# Fitting a nanobody to a CaMKII surface

The surface this nanobody covers spans a helix, several strands and neighbouring loops of an insect (Endopterygota) protein resembling the alpha chain of calcium/calmodulin-dependent protein kinase II. All structures and binding outcomes here are computed, and none has been checked by experiment.

Target sequence: MAVPMACTRFSDNYDLKEELGKGAFSVVRRCVQKSTGLEFAAKIINTKKLSARDFQKLEREARICRKLQHPNIVRLHDSIQEENFHYLVFDW

Starting nanobody: QVQLVESGGGLVQVGGSLRLSCVVSGSIIYPGTMGWYRQAPGKRREMVADIFFDGDTDYAGSVKGRFTISRDNAKKTSYLQMNNVKPEDTGVYYCRLDFLFDYWGQGTQVTVSS

The two are predicted to dock like this:
Amino acid sequence: MAVPMACTRFSDNYDLKEELGKGAFSVVRRCVQKSTGLEFAAKIINTKKLSARDFQKLEREARICRKLQHPNIVRLHDSIQEENFHYLVFDW
Amino acid sequence: QVQLVESGGGLVQVGGSLRLSCVVSGSIIYPGTMGWYRQAPGKRREMVADIFFDGDTDYAGSVKGRFTISRDNAKKTSYLQMNNVKPEDTGVYYCRLDFLFDYWGQGTQVTVSS
């Protein structure tokens, strides 16, 4: 019954906290990186409910955000794709 | 707080042109997708155009070739250029920013008259 793939990579590295708000296809929760204690915003997307178009938009958003480094632009810290969810972790 | 402020709506004759603008408040630049949506009376709000932070675009079939979306990331502004407008383009046009949270403007009325 218990298989290593049932444990999520996100929950291995981050603790989810309170909901901060909602996006069009996502819930945003505060999270704490276990290794550092640093706080982030986790955008949590249920990928089973996305259309193909919305999934492509998600992937493009993540790709764009990964390349950005600017003091006034919100920085993407981590991007974790799992079977049913995708987590985008942003500096807050 | 993030606020989206639309401008440029109004009355336009069939075949005419109108330009809508949307400014995102504050100093923070959100690298999300900006878009324009519209809603006619008795209808669901529908996508008109989206533009990614890198400038890539997507349009509803009903507006392709007539409408153009653009953005100025430094000004945190998106624009919708509406050309060759038709009566079915009448409605309330909403600016959208989709990033961490889903932000919507209050809408601006566009009325196409003959």
């Amino acid at each position: 019954m218990a298989v290593p793939m049932a444990c999520t990579r996100f929950s291995d590295n981050y603790d989810l906290k309170e909901e901060l708000g909602k996006g069009a296809f996502s819930v945003v929760r505060r999270c704490v990186q276990k290794s550092t204690g640093l706080e982030f915003a986790a955008k949590i997307i249920n990928t089973k409910k996305l259309s193909a178009r919305d999934f492509q938009k998600l992937e493009r958003e993540a790709r764009i955000c990964r390349k950005l480094q600017h003091p006034n632009i919100v920085r993407l810290h981590d991007s974790i794709q799992e079977e049913n969810f995708h987590y985008l972790v942003f500096d807050w | 707080q993030v606020q989206l402020v639309e401008s440029g709506g109004g009355l336009v004759q069939v075949g005419g042109s109108l330009r809508l603008s949307c400014v995102v408040s504050g100093s923070i630049i959100y690298p999300g997708t900006m878009g324009w949506y519209r809603q006619a009376p008795g209808k669901r709000r529908e996508m008109v155009a989206d533009i990614f932070f890198d400038g890539d675009t997507d349009y509803a079939g009903s507006v392709k070739g007539r409408f153009t979306i653009s953005r100025d990331n430094a000004k945190k502004t998106s624009y919708l250029q509406m050309n060759n407008v038709k009566p079915e383009d009448t409605g309330v046009y909403y600016c959208r920013l989709d990033f961490l949270f889903d932000y919507w403007g209050q809408g601006t009325q566009v009325t196409v008259s003959s």

Residues are numbered sequentially along each chain, not by an antibody scheme. Swaps are always in the binder, whose binding loops are CDR1, CDR2 and CDR3. Each design is built on and compared with the baseline, the best design so far.

## 1. P31A and F99V

Does the P31A, F99V variant improve predicted binding? No, it is a regression, and no reliable pose emerges. Pro31 in CDR1 had rested on the target's Cys65, Leu68 and Ile73, and Phe99 in CDR3 on its Glu61, Cys65, Val74 and Phe90. Both swaps remove nonpolar bulk, so either could be responsible.

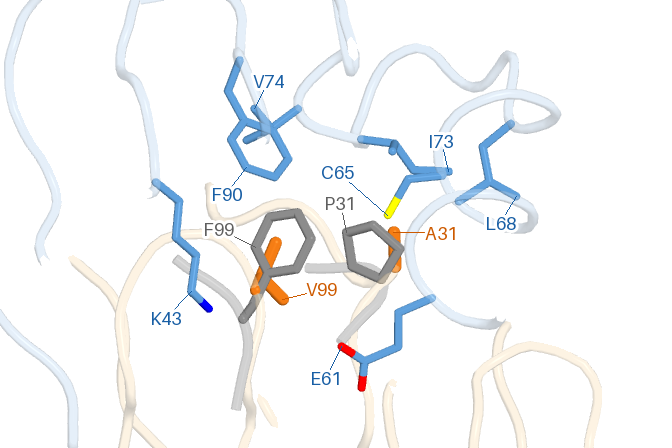
F99V and P31A near target Cys65, Leu68, Ile73, Val74 and Phe90, with old side chains gray, new ones orange and target residues blue. Dashes in these pictures mark polar contacts in a single prediction; only those that persist from model to model count as bonds in the text.

## 2. D56E, D98N, F99Y and L100I

Would D56E, D98N, F99Y and L100I make predicted binding worse or better? Better. In CDR3, Asn98 hydrogen-bonds to target Lys43, which Asp98 only grazed. Tyr99 keeps most of the old ring's packing and adds a hydrogen bond to the target's Val74 backbone. Glu56 in CDR2 preserves the salt bridge to target Arg60, and Ile100 still meets target Phe90. The new hydrogen bonds plausibly help, though no swap is isolated. This becomes the baseline.

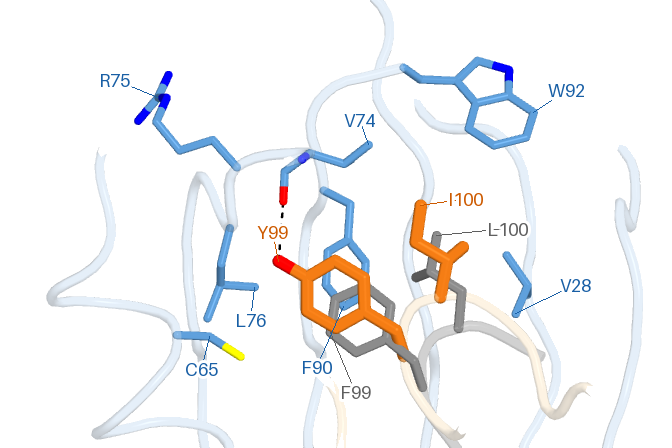
F99Y and L100I near target Cys65, Val74, Phe90 and Trp92.

## 3. I100W

How does I100W affect the computed favourability of binding? It goes down. Tryptophan reaches beyond target Phe90 to Ala41, Val74 and Asp91, but the binder's Phe101 loses touch with target Trp92. The large ring may crowd its neighbour.

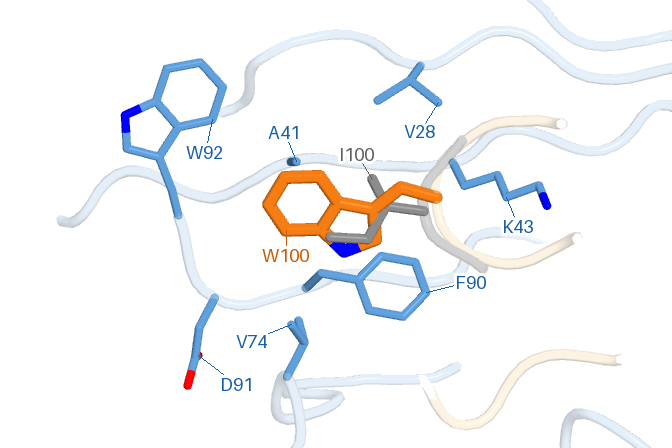
I100W near target Ala41, Val74, Phe90, Asp91 and Trp92.

## 4. I100F

Is the I100F variant expected to bind better? No, worse. Phenylalanine keeps target Phe90 and adds Ala41 and Trp92, yet the binder's Phe101 again parts from Trp92. An aromatic at 100 seems to compete for that space.

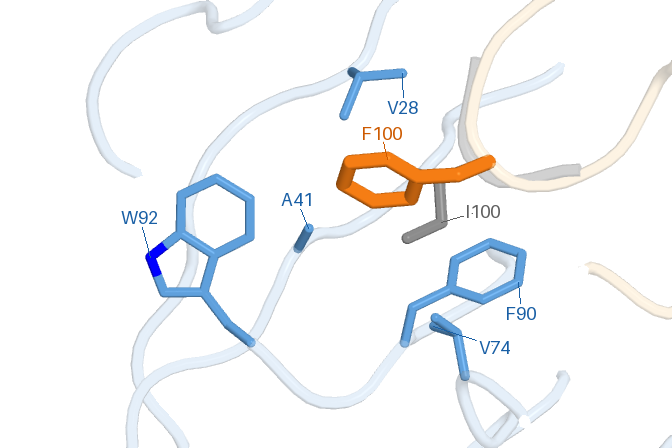
I100F near target Ala41, Phe90 and Trp92.

## 5. Y30T, F52L, E56D and F101L

Would Y30T, F52L, E56D and F101L weaken or strengthen modelled binding? They weaken it greatly, leaving no dependable pose. Three binder rings disappear: Tyr30 from target Val74, Phe52 from the target helix, and Phe101 from target Leu20, Gly21, Val28 and Trp92. The acid facing target Arg60 also shortens. This design cannot separate their effects.

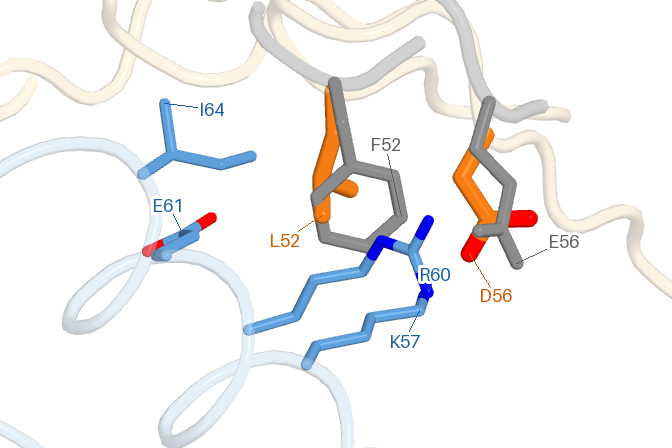
F52L and E56D near target Lys57, Arg60, Glu61 and Ile64.

## 6. F101L

What does F101L alone do to the predicted favourability of binding? It falls sharply, and the binder cannot be placed with confidence. Leucine is hydrophobic too, but probably lacks the broad, flat face needed to cover target Leu20, Gly21, Val28 and Trp92. This swap could by itself explain design 5.

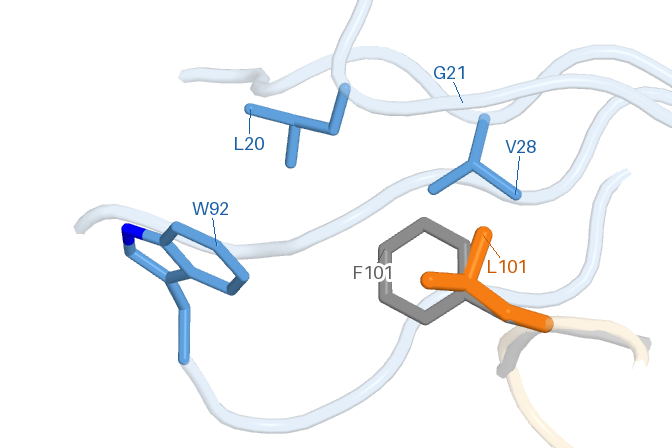
F101L near target Leu20, Gly21, Val28 and Trp92.

## 7. F53I and N98Y

Does the F53I, N98Y variant improve computed binding? No, it is a large regression, with no trustworthy pose. Phe53 in CDR2 had covered target Ile64 and Leu68, while Asn98 bonded to target Lys43. Lost ring packing, or a bulky group replacing a small polar one, could be the cause.

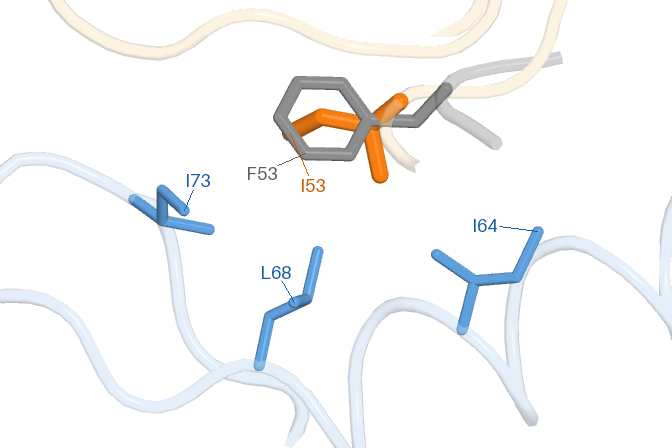
F53I near target Ile64, Leu68 and Ile73.

## 8. I29L, F52S, D54R and F101Y

Would I29L, F52S, D54R and F101Y make predicted binding worse or better? Far worse, and the pose is unresolved. D54R puts a positive charge where an aspartate paired with target Arg60, which may cause repulsion. The other swaps reshape the contact with target Ile73, strip a ring from the helix contact and add a hydroxyl near target Leu20 and Val28. Any could contribute.

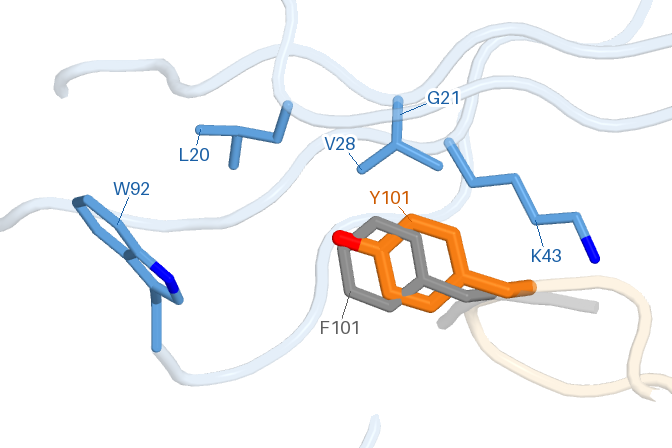
F101Y near target Leu20, Gly21, Val28 and Trp92.

## 9. F52H, N98Y, I100N and F101W

How does the modelled favourability of binding respond to F52H, N98Y, I100N and F101W? It drops steeply, without a convincing pose. Position 100 turns polar beside target Phe90, positions 98 and 101 grow, and a more polar ring faces the target helix. N98Y recurs from design 7 but is never tested alone.

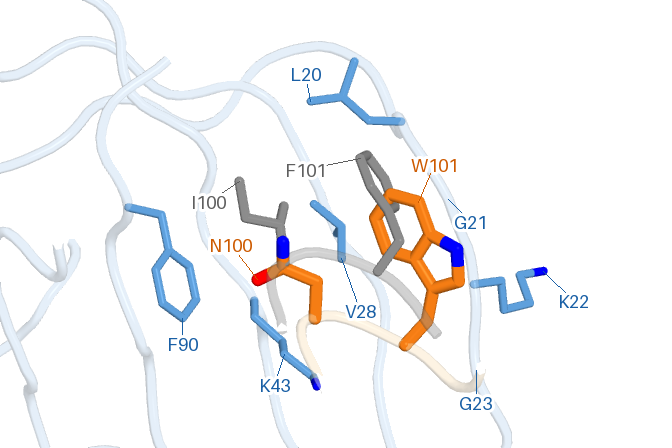
F101W and I100N near target Leu20, Val28, Lys43 and Phe90.

## 10. F53L and D102N

Is the F53L, D102N variant a predicted improvement? No, a regression, and the binder docks differently. Leu53 meets target Gln56 instead of Ile64 and Leu68. Asn102 in CDR3 meets target Leu76, whereas Asp102 only brushed Gly23 and Ala24. The Phe53 ring may help hold the original pose, though the lost charge could also matter.

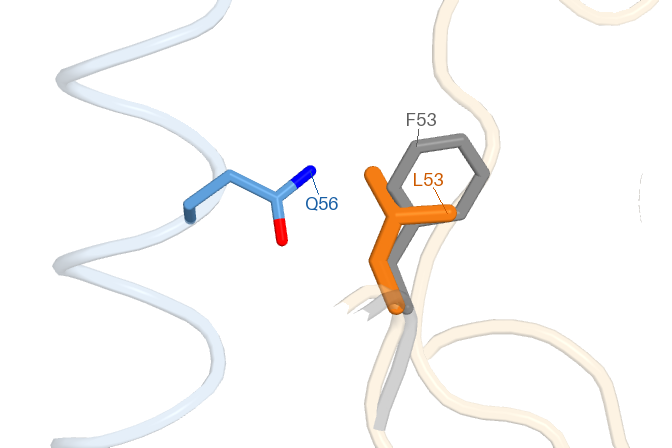
F53L near target Gln56, with the old binder laid onto the new pose.

## 11. I29L, F53W, Y59E and I100W

Would I29L, F53W, Y59E and I100W help or hurt expected binding? They hurt it. Leu29 adds contact with target His70 and Asn72, and Trp53 still covers target Ile64 and Leu68. However, Glu59 in CDR2 loses the backbone hydrogen bond that Tyr59 made to target Arg53. With Trp100, the binder's Phe101 again leaves target Trp92, echoing design 3.

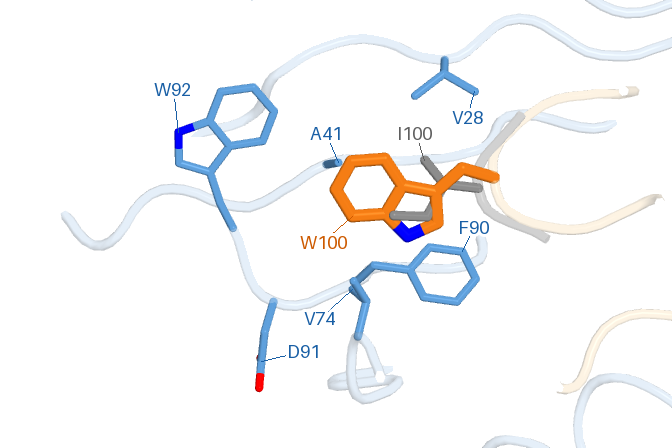
I100W near target Ala41, Phe90 and Trp92.

## 12. P31G

How is the computed favourability of binding affected by P31G? It goes down. Proline nestled against target Leu68 and Ile73, while glycine holds no lasting contact. The binder's Ile29 also loses its backbone hydrogen bond to target Asn72, and its Tyr99 loses packing against target Val74, although Ile100 now touches that residue. Proline probably both fills space and stiffens CDR1.

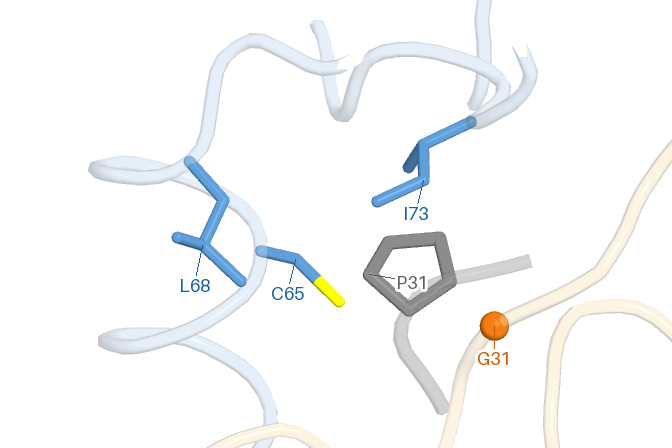
P31G near target Cys65, Leu68 and Ile73.

## 13. F52Q and I100L

Does the F52Q, I100L variant improve predicted binding? Yes, it is an improvement. Gln52 gives up some helix packing but stays against target Arg60 and hydrogen-bonds to the target's Lys57 backbone. Leu100, the starting residue restored, reaches target Val28, Ala41 and Trp92 as well as Phe90. The binder's Phe101 loses target Gly21 but keeps Trp92, which it lost beside the aromatics. Either swap may supply the gain, and both enter the baseline.

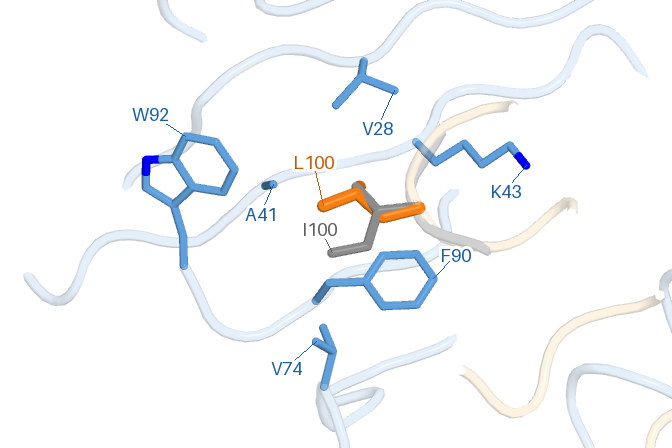
I100L near target Val28, Ala41, Phe90 and Trp92.

## 14. I28L

Would I28L make modelled binding worse or better? Better. In CDR1, Ile28 only skimmed target Asn72 and Val74. Leucine settles against both, and the binder's Ile29 gains packing against Asn72. Branching one carbon farther from the backbone seems to suit this target loop. The swap joins the baseline.

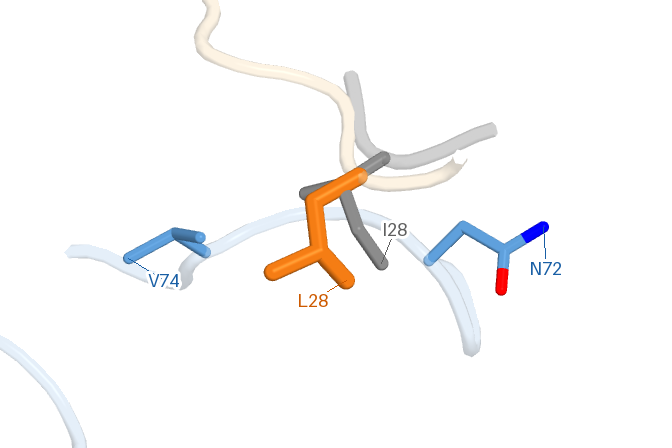
I28L near target Asn72 and Val74.

## 15. L28I and I29N

What happens to the predicted favourability of binding with L28I and I29N? It declines. Position 28 again hardly reaches the target. Asn29 keeps the backbone hydrogen bond to target Asn72 and the contact with Ile73, but loses the bond to Val74 and the packing against Asn72. Undoing design 14 may be explanation enough, so the cost of I29N is unclear.

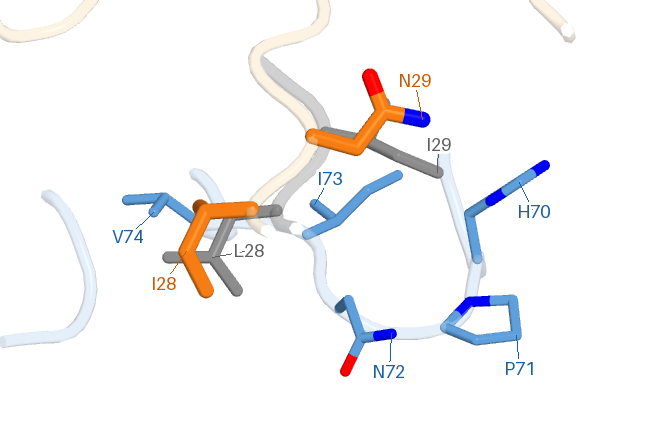
I29N and L28I near target Asn72, Ile73 and Val74.

## 16. E56D

Does the E56D variant improve computed binding? No, it is about the same. Aspartate forms a salt bridge with target Arg60, which glutamate merely lies against in this baseline, but the added bridge brings no clear gain. Either acid appears acceptable, and Glu56 stays.

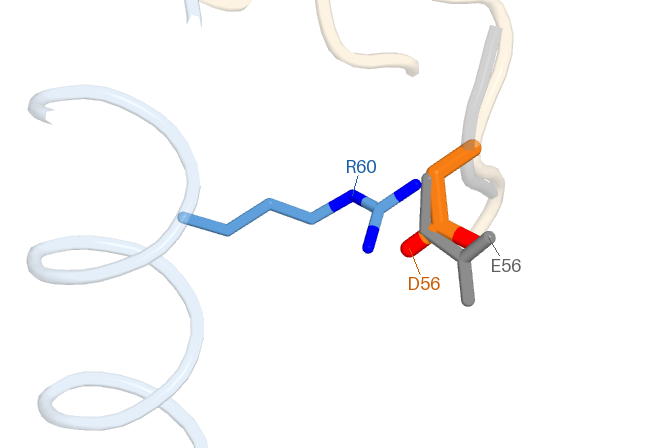
E56D near target Arg60.

## 17. N98D and Y99F

Would N98D and Y99F make predicted binding worse or better? Much worse. Asp98 loses the hydrogen bond to target Lys43 and sits at the edge of target Glu61, a like charge. Phe99 keeps its backbone bond to Lys43 but loses the hydrogen bond to the target's Val74 backbone and the contact with Cys65. This reversal supports the value of the pair from design 2 without dividing the credit.

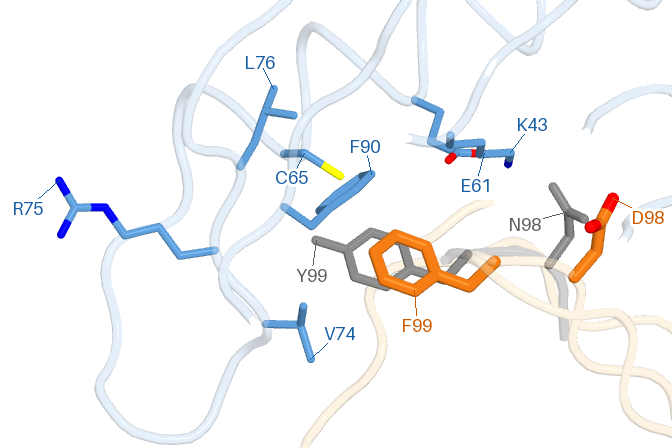
Y99F and N98D near target Lys43, Glu61, Cys65 and Val74.

## What the predictions favor

The best overall is design 14, which carries I28L, F52Q, D56E, D98N and F99Y. It is predicted to bind far better than the starting nanobody, with moderate confidence in the modelled interface.

Final nanobody: QVQLVESGGGLVQVGGSLRLSCVVSGSLIYPGTMGWYRQAPGKRREMVADIQFDGETDYAGSVKGRFTISRDNAKKTSYLQMNNVKPEDTGVYYCRLNYLFDYWGQGTQVTVSS

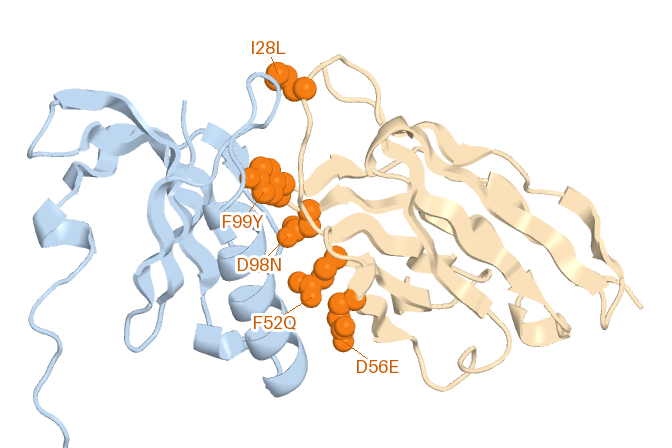
The whole final complex, with the target pale blue, the binder pale orange and side chains that differ from the start as orange spheres.

In CDR3, the predictions favor phenylalanine at 101 over the target's Leu20, Val28 and Trp92, with an aliphatic neighbour such as Leu100 against target Phe90. They also favor Asn98 and Tyr99 together, hydrogen-bonding to target Lys43 and the Val74 backbone.

In CDR1, they favor Leu28 and Pro31 against the target loop from Leu68 to Val74, with Ile29 pairing backbone to backbone. In CDR2, the best model places a ring at 53 over target Ile64 and Leu68, glutamine at 52 along the helix, and acids at 50, 56 and 58 facing target Arg53, Lys57 and Arg60, though most of these choices are not tested singly.

The clearest things to avoid, according to the predictions, are aromatics at 100, leucine at 101 and glycine at 31. On this surface, a side chain that touches more of the target can still lower predicted binding, apparently by displacing its neighbour.